Biochemist: How does this 85-residue minibinder sit on its target, a Rieske domain-containing protein from candidate division Zixibacteria?

The target is: MADYKVAKLGEVPPGKTKIVTAGKKELVLCNIEGVYYCIDNVCTHDEGPLGEGVLEGDVIECPRHGAQFKVTTGEVVLMPAVVPIATYPVRLQGDQITVTLEG

The starting design is: SRREIFRRLREILEMGRGARTEREMREVLRRVREVLRELERMSPDAKAVVEHAMEMVEIAEASRSPEEFLRRLRRIYLVLARFLQ

The predicted pose of the binder on its target:
Amino acid sequence: MADYKVAKLGEVPPGKTKIVTAGKKELVLCNIEGVYYCIDNVCTHDEGPLGEGVLEGDVIECPRHGAQFKVTTGEVVLMPAVVPIATYPVRLQGDQITVTLEG
Amino acid sequence: SRREIFRRLREILEMGRGARTEREMREVLRRVREVLRELERMSPDAKAVVEHAMEMVEIAEASRSPEEFLRRLRRIYLVLARFLQ
């Protein structure tokens, strides 16, 4: 397992997302009313860049064909996706946001 | 101690489950602010997370129902737990 510092506190405002890098992966860091969640940047339906999509509440919508996922659990909310998106543990260390990947 | 901060936060969360009025919700958040100030005093590396949590307290103060308030209070607890653990 490996830990990556992906952003500082305050860098991603509430209701917003940011595409971040952890090792060789592109991930999406999401801020839901102050709580951070992290998911893959690759939509499971069409490989669309989820970080370019819209976050509304705890649901992110892929910009390609509108598949929706809960960022808190990774579960599919709206087709055409049928496979959940991967989520990654987030911790706070000082002013840093850290994500854990299986390594 | 971090264990004492955790215990106080759990007690405050329990109070928040029972809060029904605006006054009761304000009292719960006053206690959250007290814990945050103590955390900042005892741990210099907590400054950023305390500032962050204070912003979340402001959001919780704007809650329009007990359900919304409790959801936001739980979020404050989760953020602090991710820092303290």

Structural biologist: Its third and fourth helices lie against target strands and loops. On helix 3, His52 nestles among target Leu9, Gly34 and Tyr36, while Ala48 meets target Asp95 and Met56 meets Gly34. Helix 4 runs past target Glu33, Val35, Tyr36 and Leu92. All structures and binding effects here are computed estimates that await experimental confirmation.

Biochemist: Is binding enhanced by the R82F change?

Structural biologist: No, it is predicted to be diminished. On helix 4, Arg82 hydrogen-bonds to the backbone of target Tyr36. Phenylalanine keeps a main-chain bond to target Leu92 and touches Val35, but its ring cannot replace the Tyr36 bond, which probably explains the decline.

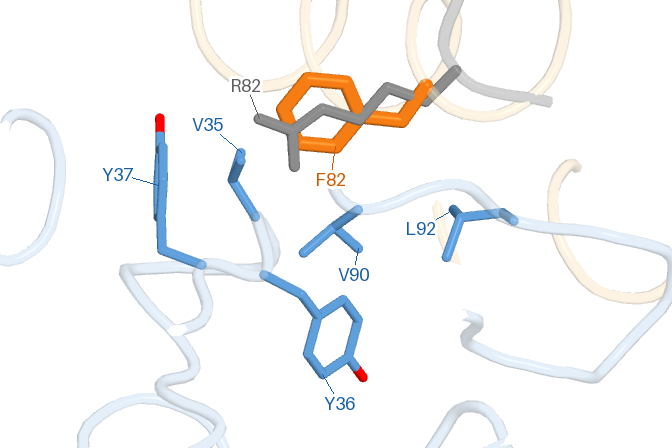
R82F near target Val35, Tyr36 and Leu92, with the old side chain gray, the new one orange and target residues blue. Dashes in these pictures mark polar contacts in a single prediction; the text follows the consensus of the predictions, so the two can differ.

Biochemist: Could R75N weaken the interaction?

Structural biologist: Unlikely; it is predicted to strengthen it, and this candidate becomes the best design so far. On helix 4, asparagine trades a salt bridge with target Glu33 for a hydrogen bond and still rests on Val35. Binder Arg71 also replaces Arg72 in pairing with Glu33, so the shorter side chain may allow a better arrangement around that carboxylate.

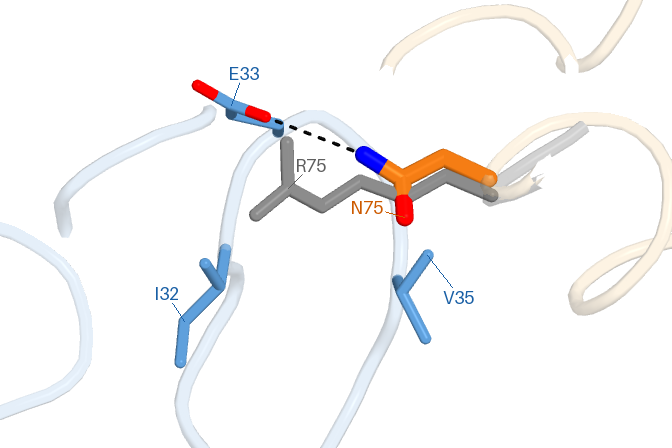
R75N beside target Ile32, Glu33 and Val35.

Biochemist: Does the H52M candidate bind less well than the best design so far?

Structural biologist: Yes, far less well in the predictions. Binder His52 fits against target Leu9, Gly34 and Tyr36 and hydrogen-bonds to the Gly34 backbone. With methionine, the binder cannot be placed reliably, plausibly because both the ring and its bond are gone.

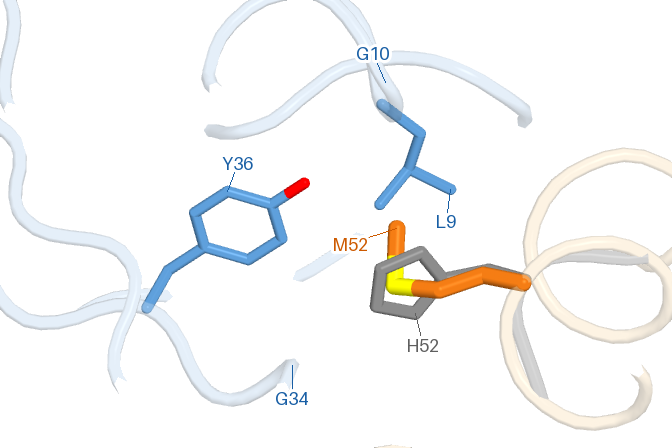
H52M laid onto the earlier pose, with target Leu9, Gly34 and Tyr36.

Biochemist: Would you call E55N better, worse or a tie?

Structural biologist: A predicted tie, so Glu55 stays. Neither side chain makes lasting contact with the target from this spot on helix 3.

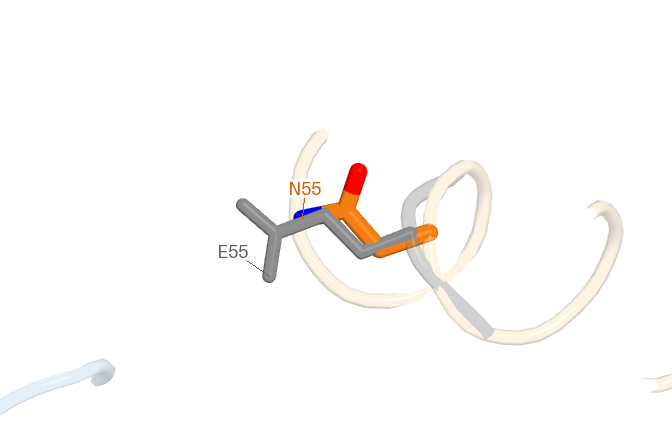
E55N, with no target residue close enough to draw.

Biochemist: Should I expect L78F to boost binding?

Structural biologist: No, expect a steep decline. Both residues reach target Val35 from helix 4, but the ring seems to displace its neighbors. Binder Asn75 and Arg82 lose their bonds to target Glu33 and Tyr36, and binder Val79 leaves Val35. New contacts from binder Ile59 and Arg72 apparently cannot compensate.

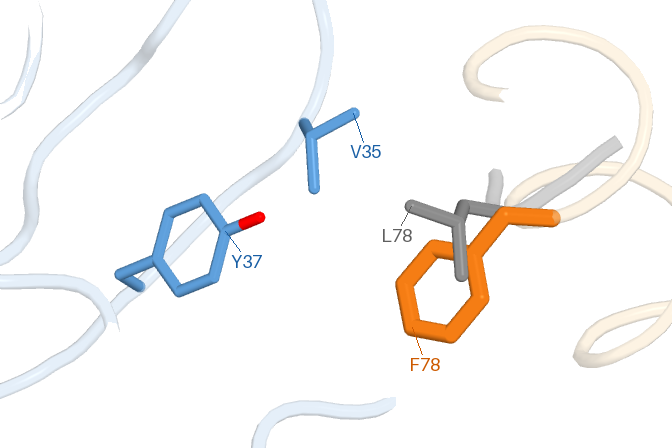
L78F beside target Val35 and Tyr37.

Biochemist: Does V49I enhance binding?

Structural biologist: No, modelled binding is diminished. Val49 on helix 3 only grazes target Leu9, Leu92 and Gly94. Isoleucine presses on Leu92, but binder Arg82 loses its main-chain bond there, and Asn75 its bond to target Glu33. The extra methyl group may act as a wedge.

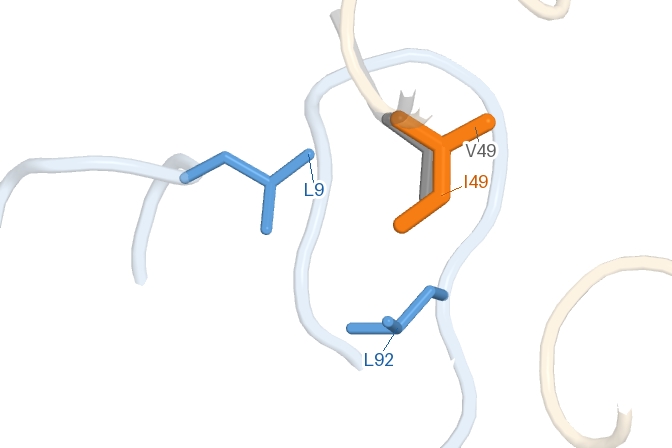
V49I with target Leu9 and Leu92.

Biochemist: Could A48E weaken the interaction?

Structural biologist: Yes, weakening is predicted. Either residue on helix 3 lies against target Asp95, but glutamate brings a like charge and probably repels it. Binder Asn75 also loses its bond to target Glu33.

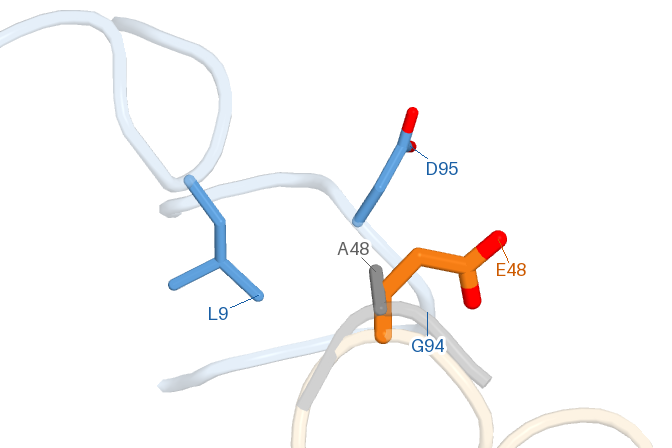
A48E near target Leu9, Gly94 and Asp95.

Biochemist: Does the F83A candidate bind less well than the best design so far?

Structural biologist: No, about as well by prediction, and it is not kept. Removing this helix 4 ring gives up most of its contact with target Leu92. The bonds from binder Asn75 to target Glu33 and from Arg82 to target Tyr36 also go, perhaps offset by binder Ile59 and Arg72 reaching Glu33.

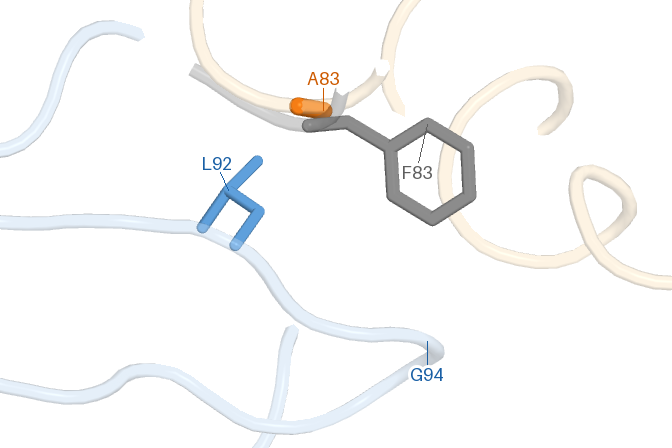
F83A beside target Leu92 and Gly94.

Biochemist: How would you tag V79A: better, worse or tie?

Structural biologist: Worse, as computed. Val79 on helix 4 leans on target Val35, which alanine only brushes. That likely loosens a hydrophobic patch, even though binder Arg72 regains its salt bridge to target Glu33.

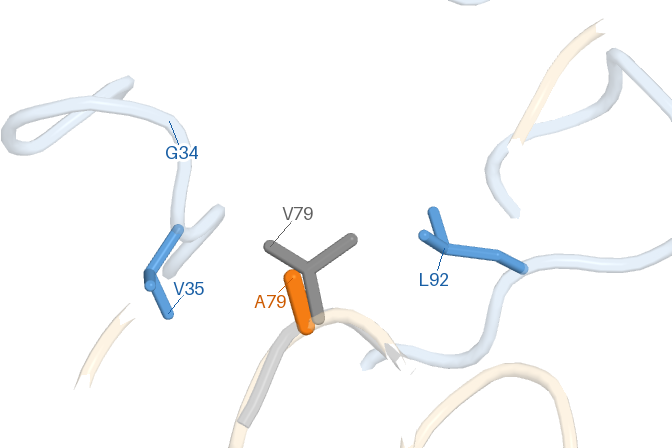
V79A with target Gly34, Val35 and Leu92.

Biochemist: Should I expect a boost from R82W?

Structural biologist: No, expect a large drop. Tryptophan lies against target Arg91 and forfeits both of arginine's hydrogen bonds, to target Tyr36 and Leu92. Binder Leu78 and Val79 also come off target Val35, suggesting the indole is too bulky here.

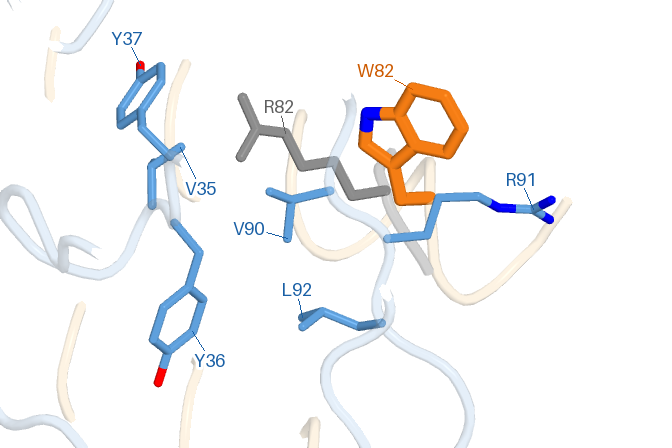
R82W near target Tyr36, Arg91 and Leu92.

Biochemist: Is binding enhanced by N75V?

Structural biologist: No, it is predicted to be greatly diminished, and no dependable binding arrangement emerges. Binder Asn75 touches target Val35 and hydrogen-bonds to Glu33. Valine's side chain cannot make that bond, which may be the cause.

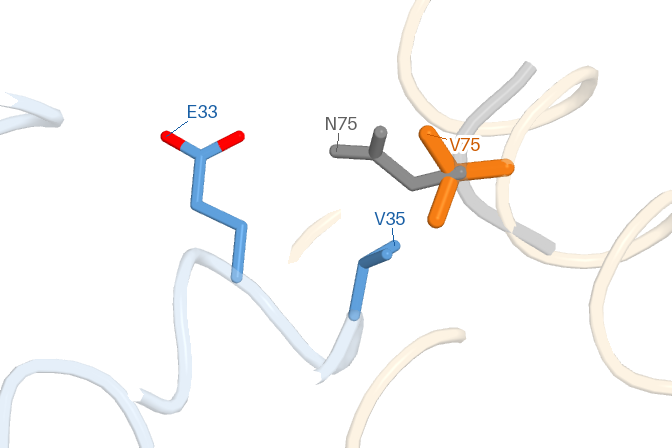
N75V beside target Glu33 and Val35.

Biochemist: Could F6M weaken the interaction?

Structural biologist: Unlikely; stronger binding is predicted, so it joins R75N in the best design so far. Neither residue on helix 1 holds a contact with the target, and the only listed interface loss is binder Val79 easing off target Val35. The contacts do not explain the gain.

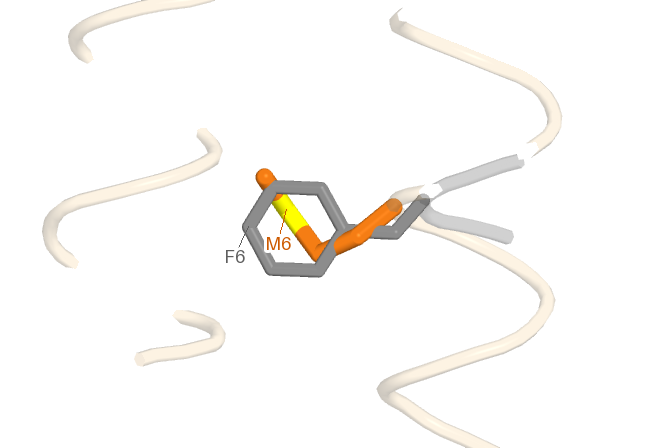
F6M, with no target residue near enough to show.

Biochemist: Does the H52L candidate bind less well than that design?

Structural biologist: Yes, predicted binding is far weaker, and the binder's placement becomes uncertain. Leucine offers hydrophobic bulk, but neither histidine's flat ring against target Tyr36 nor its bond to target Gly34. As with methionine, greasiness alone seems insufficient.

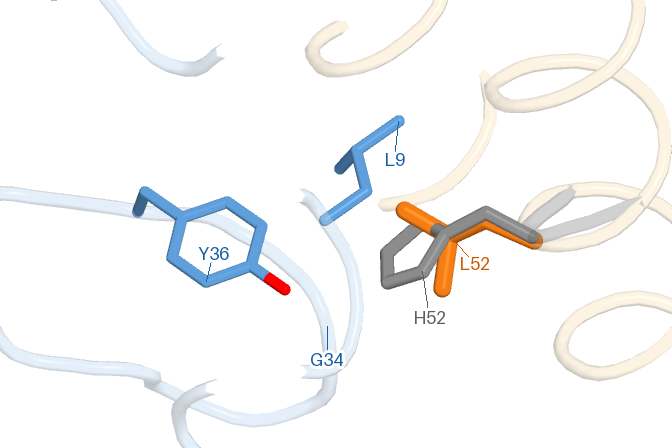
H52L laid onto the earlier pose, with target Leu9, Gly34 and Tyr36.

Biochemist: Is D45H better, worse or a tie?

Structural biologist: Much worse, by prediction. Both residues on helix 3 merely skim target Gly94, so local contacts explain little. The effect may be indirect, since binder Asn75 loses its bond to target Glu33 and Arg82 its packing against target Leu92.

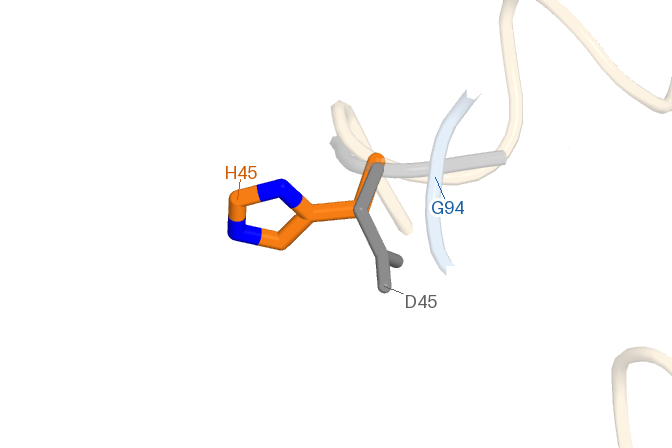
D45H next to target Gly94.

Biochemist: Should I expect R82Q to boost binding?

Structural biologist: Yes, a boost is predicted, and the change is carried forward. Like arginine, glutamine bonds to the target Tyr36 backbone, pairs main chains with target Leu92 and rests against it. The contacts do not distinguish them, but a shorter, neutral side chain may be less costly to immobilize and strip of water.

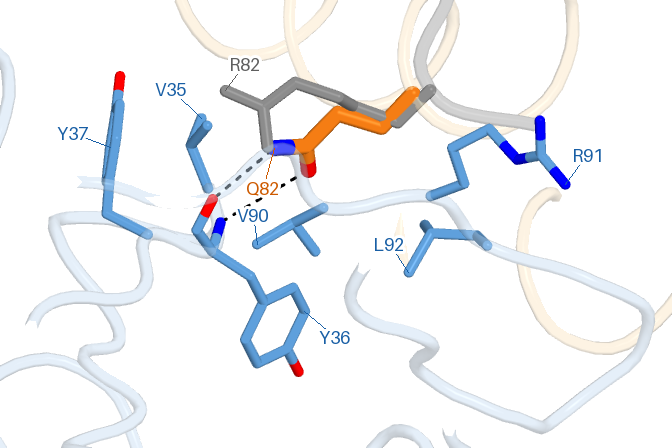
R82Q with target Tyr36, Arg91 and Leu92.

Biochemist: Is binding enhanced by Q82K?

Structural biologist: No, computed binding is sharply diminished. Lysine only grazes target Val90, losing glutamine's bonds to target Tyr36 and Leu92. Arginine makes those bonds while positively charged, so the likelier problem is the geometry of lysine's amine.

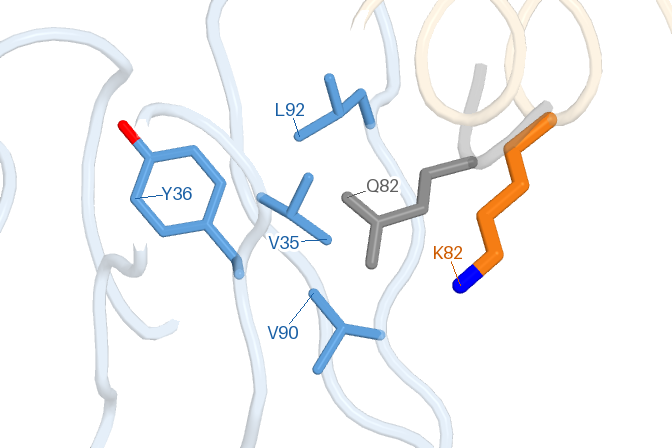
Q82K near target Tyr36, Val90 and Leu92.

Biochemist: Could N75V weaken the interaction now that the binder has Met6 and Gln82?

Structural biologist: Yes, it is expected to weaken it, though less severely than before. Valine keeps asparagine's contact with target Val35 but lacks the bond to Glu33, again suggesting that the polar group matters.

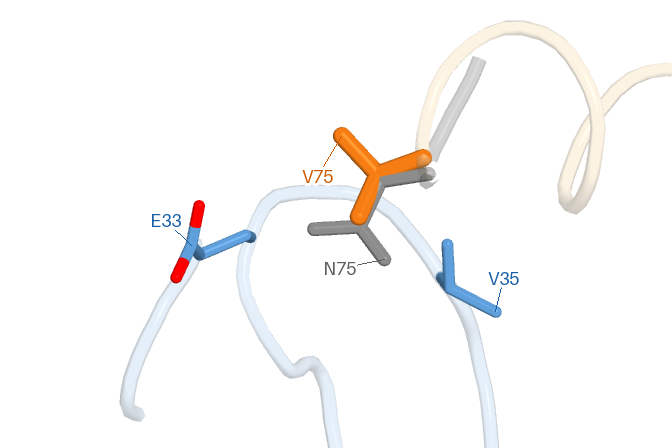
N75V with target Glu33 and Val35.

Biochemist: Does the R71N candidate bind less well than the best design so far?

Structural biologist: No, it is modelled to bind about as well, and Arg71 stays. Arginine on helix 4 forms a salt bridge with target Glu33, whereas asparagine makes no lasting contact. That bridge seems dispensable, perhaps because binder Asn75 still engages Glu33.

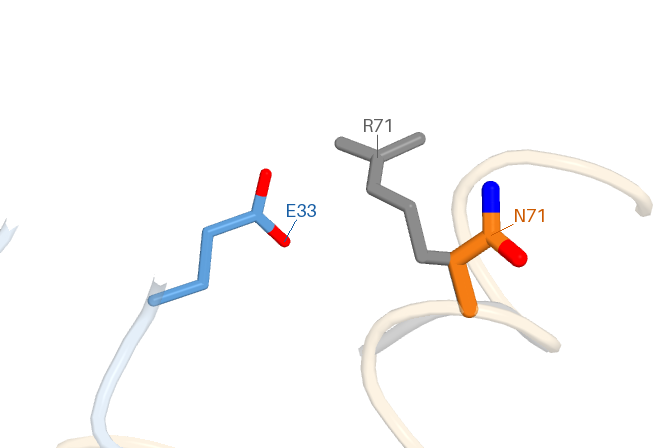
R71N beside target Glu33.

Biochemist: Which design comes out best overall?

Structural biologist: F6M+R75N+R82Q, which is predicted to bind far better than the start, with a confidently modelled interface.

Its sequence is: SRREIMRRLREILEMGRGARTEREMREVLRRVREVLRELERMSPDAKAVVEHAMEMVEIAEASRSPEEFLRRLRNIYLVLAQFLQ

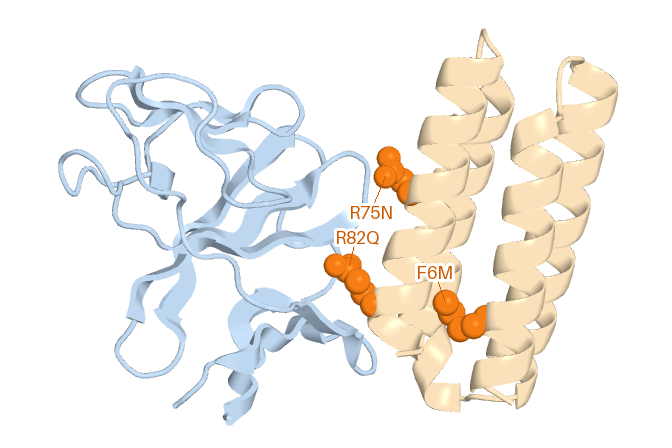
The final complex, with the target pale blue, the binder pale orange and the F6M+R75N+R82Q side chains as orange spheres.

Biochemist: What does this target want from a binder?

Structural biologist: The predictions favor well-placed hydrogen bonds around a snug hydrophobic patch. On the binder, that means histidine at 52 for the target Gly34 backbone, glutamine at 82 for target Tyr36 and Leu92, and asparagine at 75 for target Glu33. Near target Val35, they prefer binder Leu78 to a larger ring and Val79 to alanine. On helix 3, they favor keeping Asp45, Val49 and a small, uncharged Ala48 opposite target Asp95. Methionine is preferred at binder position 6 for reasons the contacts leave open, while positions 55, 71 and 83 tolerate the changes tried.

They disfavor purely hydrophobic side chains at binder positions 52 and 75, aromatics or lysine at 82, a negative charge at 48, and extra bulk at 45, 49 or 78.